Q: The target is the DNA mismatch repair protein MutT from Halobacteriales: MARRPSPHSEPASERRHGSFRLRDGAKGLVTSASKVLLVRERHADGTPFWTLPGGGVHRHEDAAEGLRRELGEELNCRARVGRPVTEFWYAHDSLDDTVSVYTVFDCSVLSEPDADQREGIFECRWVDPDALPASTLPQVRHVCQQVADLSASTAGDD

The starting minibinder is: MSEELKKELQELAQSVKANGGEPTEEQEVLAAILLQKADKEGDPVPYATKEDMMAIVLEFLKQ

A model of the two together, with the target as the first chain:
């Protein structure tokens, strides 16, 4: 007895408005001793840029779970993921008509980060938020200015 | 920034104002695209959130 194929189409909830796709992601504001952890990636044209570690959130995980997975994949690193502290919107060169909205979590590391070049992470670096590398994304510059302001405030007068 | 990008930002600002200042998701996405392009043209504007982006876009109504 032959069985008929099951012609179910997936009920896709597309997050498209017009010609673009809006994608959920998570990034870590990973701090230690008043420094911020940045990663170096490359645009589709090969030029470098610096951003926060993290990436897309899978459909069946929450944003914090996705961030822990991404830190393990990108940096071979365990981290404590704290509260969401901001968001940033990013237009992708390499993903046609896609903009990601990243939830940015406050984070600290539980092990030493080590960039995984197979994941497209060419370097990771602890940076002074007042002295960011060239080609740091504007969203990261904005977030790091807030960290620098807090660090100056908490450094105190001794 | 180029005059072409400035015109696109002004047009976006007018369309948001036409919605009563409440941007649609498509308008928020377009803002992200245009402001990131402005940064690449050497006109860096600090922003991270959609609220930051809209505040910047709406300044283009002052032309």
């Amino acid at each position: 007895m032959a069985r008929r194929p099951s012609p179910h189409s997936e009920p896709a909830s597309e997050r498209r408005h017009g010609s673009f796709r809006l994608r959920d992601g998570a990034k870590g504001l990973v701090t230690s001793a008043s420094k911020v952890l940045l990663v170096r990636e490359r645009h589709a044209d090969g030029t470098p840029f610096w951003t926060l570690p993290g990436g897309g959130v899978h459909r069946h995980e929450d944003a914090a779970e996705g961030l822990r997975r991404e830190l393990g994949e990108e940096l071979n690193c365990r981290a404590r993921v704290g509260r969401p502290v901001t968001e940033f919107w990013y237009a992708h060169d390499s993903l046609d008509d896609t903009v990601s909205v990243y939830t940015v979590f406050d984070c600290s590391v539980l092990s030493e980060p080590d960039a995984d070049q197979r994941e497209g992470i060419f370097e990771c670096r602890w940076v002074d938020p007042d002295a960011l590398p060239a080609s740091t994304l504007p969203q990261v510059r904005h977030v790091c200015q807030q960290v620098a302001d807090l660090s100056a405030s908490t450094a105190g007068d001794d | 920034m180029s005059e072409e990008l400035k015109k696109e930002l002004q047009e976006l600002a007018q369309s948001v104002k036409a919605n009563g200042g409440e941007p649609t998701e498509e308008q928020e996405v377009l803002a992200a695209i245009l402001l990131q392009k402005a940064d690449k043209e050497g006109d860096p504007v600090p922003y991270a959130t959609k609220e930051d982006m809209m505040a910047i876009v709406l300044e283009f109504l002052k032309q």

A: The structures and outcomes that follow are computed predictions, plausible but not confirmed by measurement.

Q: What does E25F+Q36V+A48L do? Binder Glu25 hydrogen-bonds to target His17, and binder Gln36 to target Ala91 and Gln139. In the binder's loop, Ala48 pairs backbones with target Trp89 and touches target His142.

A: This mutant is expected to be a much weaker binder, with no reliable pose. Lost hydrogen bonds or crowding at the loop could be responsible, but the three effects cannot be separated.

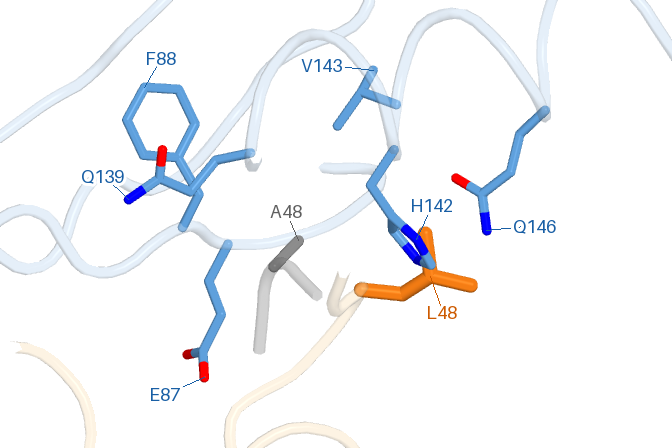
A48L is overlaid on the earlier pose, with the old side chain gray, the new one orange, and target residues including Phe88 and His142 blue. The close-ups each come from a single predicted structure, whose polar contacts are dashed; the description keeps to bonds found in a majority of the models.

Q: What about A48V alone, beside target His142?

A: Again a much weaker binder is expected, and its placement is uncertain. Branched valine may fit poorly where the two backbones meet.

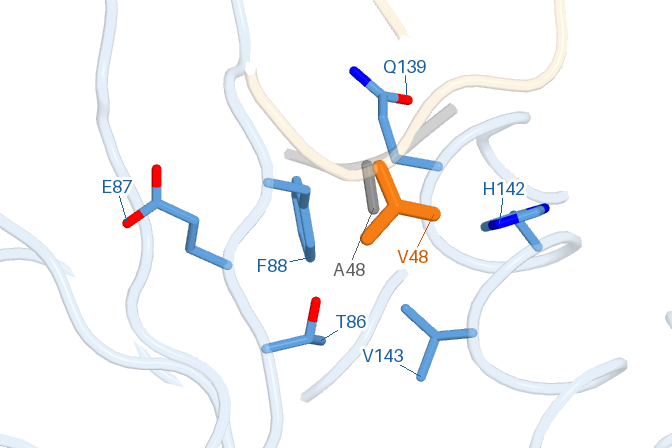
A48V is shown with target Phe88, Gln139 and His142.

Q: And V29I+D39Q+Y47P? In the binder's second helix, Val29 touches target Phe20 and Val99, while Asp39 forms a salt bridge with target Arg141. The loop's Tyr47 rests against target Pro138 and Gln139.

A: The mutant is expected to be a weaker binder and has no clear docking position. Proline might distort the loop, though any of the three could contribute.

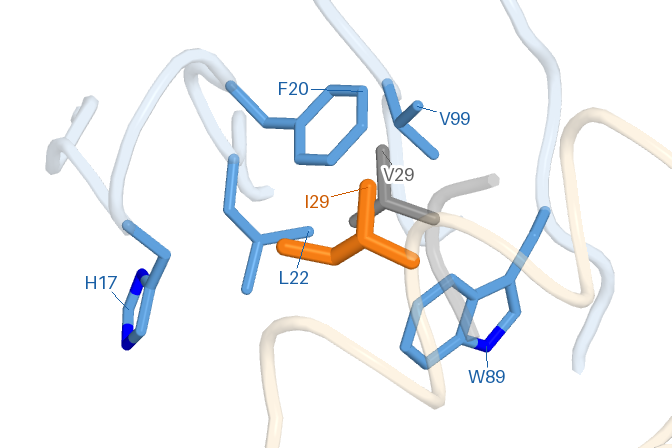
V29I is shown with target Phe20, Leu22 and Val99.

Q: Lys50, in the binder's third helix, lies against target Trp89, and its backbone hydrogen-bonds to target Glu87. How does K50I fare?

A: It is expected to be a much weaker binder, without a dependable pose. Lysine's flexible chain may lie along the tryptophan ring in a way that a branched one cannot.

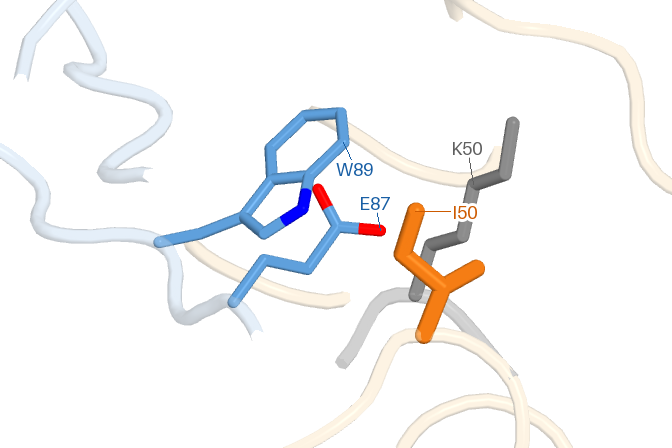
K50I is shown with target Glu87 and Trp89.

Q: What if Y47Q replaces the binder ring that meets target Pro138 and Gln139?

A: A much weaker binder is expected. No convincing complex emerges, perhaps because glutamine lacks the ring's broad packing surface.

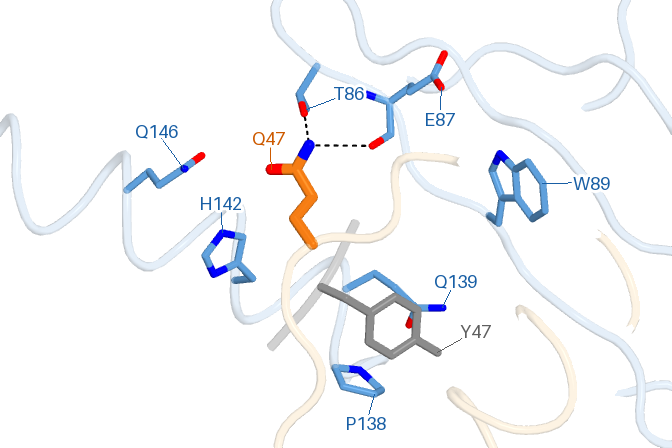
Y47Q is shown with target Pro138, Gln139 and His142.

Q: How about A48S, adding a hydroxyl where the binder pairs with target Trp89?

A: It is expected to bind about equally well, so the starting design remains the running best. Serine keeps the backbone pairing, hydrogen-bonds to the backbone of target Glu87 and touches target Gln139, which also gains a hydrogen bond from binder Tyr47. It seems small enough to fit, but the new bonds may only repay the cost of shedding water.

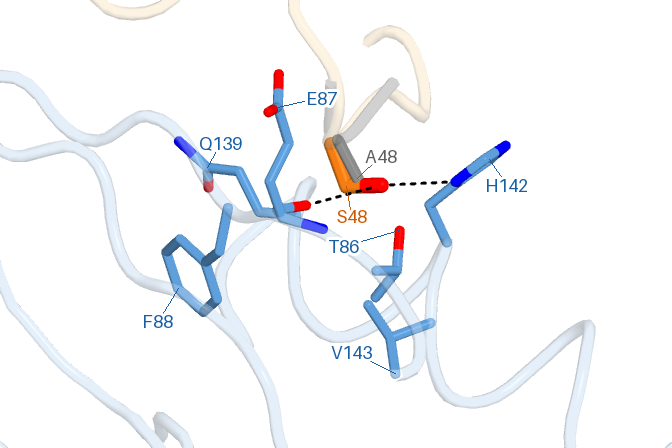
A48S is shown with target Glu87, Phe88 and Gln139.

Q: Glu28, in the binder's second helix, leans on target Trp89. What follows from E28R?

A: The mutant is expected to be a weaker binder, with an unresolved pose. Arginine may be too bulky here, or its charge unwelcome.

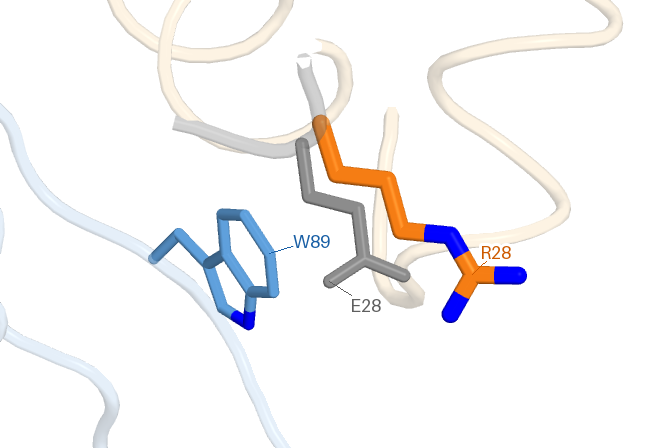
E28R is shown with target Trp89.

Q: And E28A, at that same contact?

A: This one is expected to be a stronger binder and becomes the running best. Alanine still touches target Trp89, and binder Asp52 now packs against target His142. A small nonpolar group probably suits the tryptophan better than either long, charged side chain.

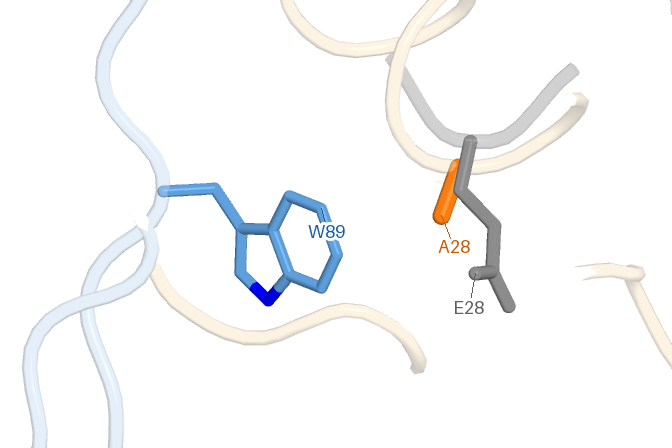
E28A is shown with target Trp89.

Q: With E28A carried forward, binder Tyr47 touches target Gln139. What does Y47F change?

A: Predicted binding is about the same, and the mutation is not kept. Phenylalanine meets target Pro138 and Gln139, forming a backbone hydrogen bond with the latter. Binder Asp39 regains its salt bridge to target Arg141, while binder Val29 loses target Leu22. The hydroxyl appears dispensable.

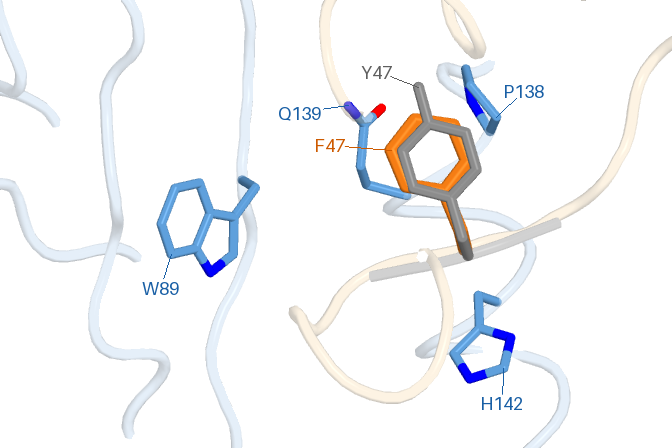
Y47F is shown with target Pro138 and Gln139.

Q: What about V29L+A48G+K50L? Binder Val29 sits against target Phe20, Leu22 and Val99, while binder Ala48 and Lys50 make the backbone bonds to target Trp89 and Glu87.

A: The combination is expected to be a much weaker binder and cannot be placed reliably. Glycine may loosen the loop, or either leucine may fit badly.

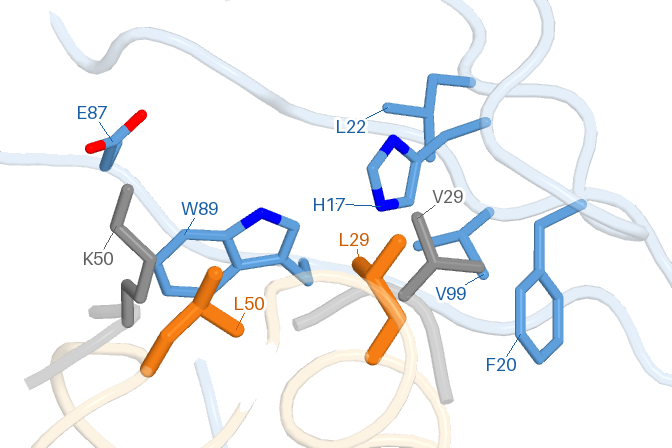
V29L and K50L are shown with target Phe20, Glu87, Trp89 and Val99.

Q: How does V29I do alone, on the target's Phe20, Leu22 and Val99 patch?

A: It is expected to be a weaker binder. Isoleucine keeps those neighbors and adds target His17, so the contacts do not explain the decline.

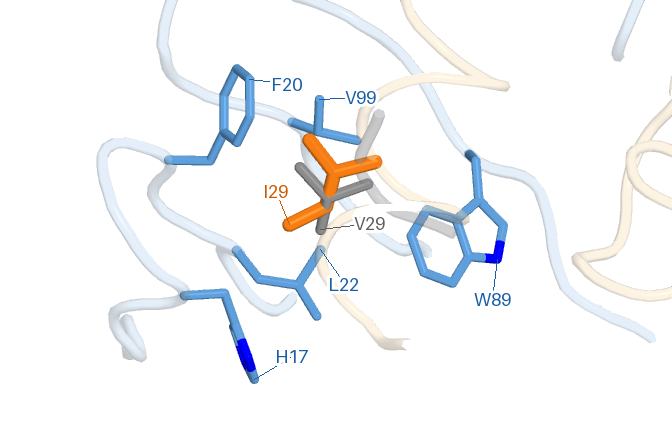
V29I is shown with target His17, Phe20, Leu22 and Val99.

Q: Asp52, in the binder's third helix, touches and hydrogen-bonds to target His142. What happens with D52E?

A: A stronger binder is expected, and D52E joins E28A in the running best. Glutamate hydrogen-bonds to both His142 and Gln146 on a target helix, although binder Ala48 loses contact with that histidine. The extra methylene probably brings both partners within reach.

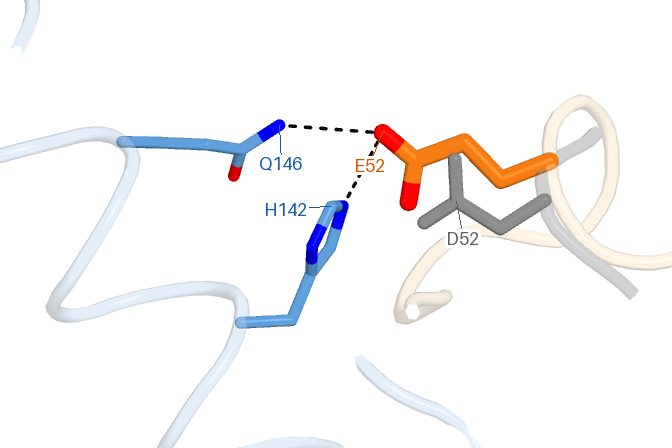
D52E is shown with target His142 and Gln146.

Q: And Y47G, at the binder's contact with target Gln139?

A: That is expected to be a much weaker binder, with no settled pose. Glycine removes the ring's packing and probably makes the loop more flexible.

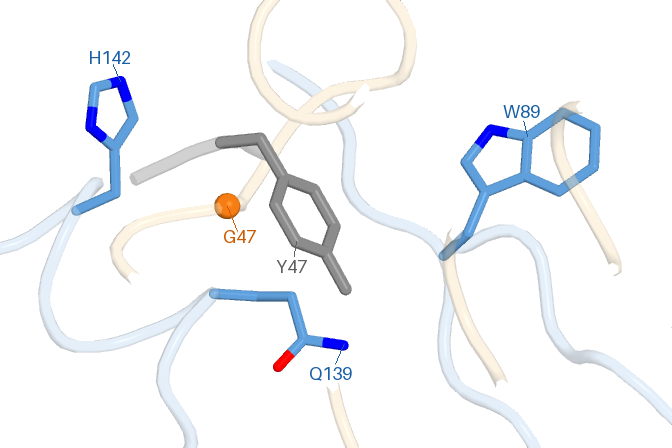
Y47G is shown with target Trp89, Gln139 and His142.

Q: What of A13G+S15A+V29I? Ala13 and Ser15, in the binder's first helix, have no lasting target contact, and its Val29 still occupies the hydrophobic patch.

A: A comparable binder is expected, leaving the running best unchanged. The first two positions stay out of the interface, and isoleucine again adds target His17. Either the accompanying mutations or the D52E background might account for the absence of a penalty here.

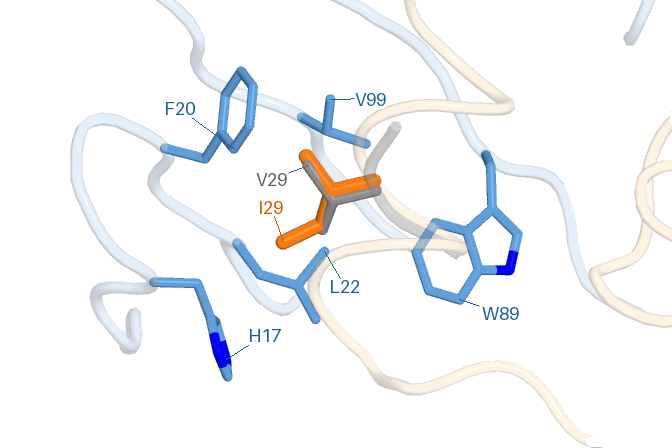
V29I is shown with target His17, Phe20, Leu22 and Val99.

Q: How does V29F+D39S+Y47I fare? Besides the patch valine, it changes binder Asp39, now just grazing target Pro138, and binder Tyr47, against target Gln139.

A: It is expected to be a weaker binder. Phenylalanine extends across the patch to target Asp97 and Thr98, serine touches target Pro138, and the new isoleucine keeps target Gln139. Binder Ile33 loses target Val99, which hints that the large ring displaces it, though no single mutation can be blamed.

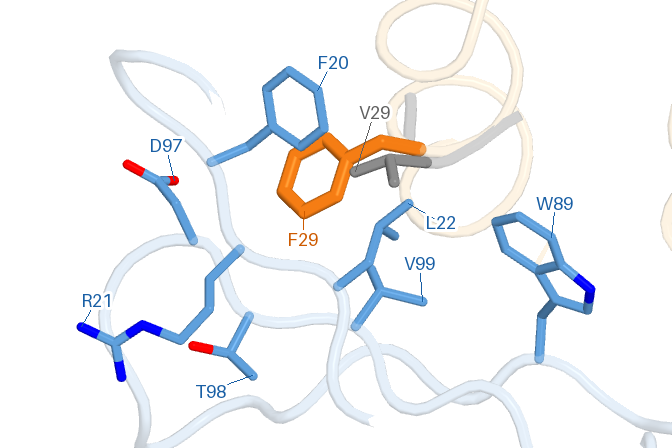
V29F is shown with target Phe20, Leu22, Asp97, Thr98 and Val99.

Q: And E25D+V29F+M53R? Binder Glu25 now forms a salt bridge with target Arg15, binder Val29 covers the patch, and Met53 in the binder's third helix touches target Trp89.

A: A much weaker binder is expected, without a trustworthy pose. A shorter acid, a bulkier patch residue and a charge beside the tryptophan are all possible causes.

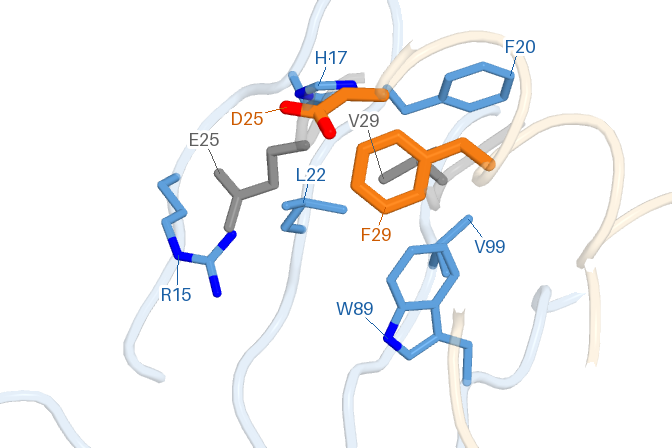
V29F and E25D are shown with target Arg15, His17, Phe20 and Leu22.

Q: What does D39Q+Y47F+E59S do? Binder Asp39 brushes target Pro138, binder Tyr47 meets target Gln139, and Glu59 in the binder's third helix has no persistent target contact.

A: This mutant is expected to be a much stronger binder and becomes the running best. Glutamine rests against target Pro138, phenylalanine keeps target Gln139, and serine stays out of the interface. A longer, neutral side chain may suit the proline, but these modest contact changes do not explain so large a gain. Y47F alone makes little difference on an earlier background, and the other two are never isolated.

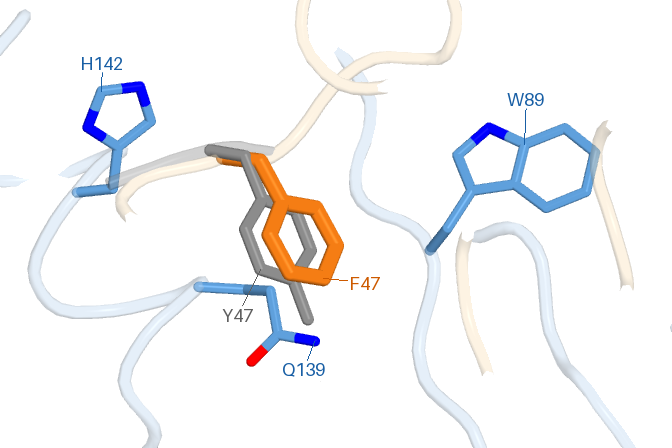
Y47F is shown with target Trp89, Gln139 and His142.

Q: Which design is best overall?

A: The one carrying E28A+D39Q+Y47F+D52E+E59S, which is expected to be a much stronger binder than the start: MSEELKKELQELAQSVKANGGEPTEEQAVLAAILLQKAQKEGDPVPFATKEEMMAIVLSFLKQ

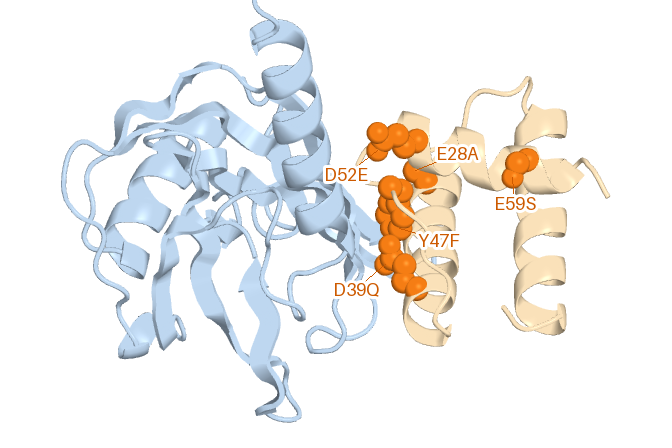
The final complex is shown with the target pale blue, the binder pale orange and the changed side chains as orange spheres.

Q: What does this target want from a binder?

A: The predictions favor surrounding target Trp89 with the binder's small Ala28 and Ala32 and its flexible Lys50 and Met53. Binder Val29 and Ile33 cover the target's hydrophobic patch around Phe20 and Val99. The binder's loop does best with an aromatic ring at 47 and alanine or serine at 48, where the backbones pair.

The favored design also has polar links from binder Glu25 to target Arg15 and His17, binder Gln36 to target Ala91 and Gln139, binder Lys40 to target Asp93, and binder Glu52 to target His142 and Gln146. Binder Gln39 lies against target Pro138.

On the binder, the predictions argue against arginine at 28, glutamine or glycine at 47, valine at 48 and isoleucine at 50. No mutant with a residue larger than valine at 29 improves on the running best.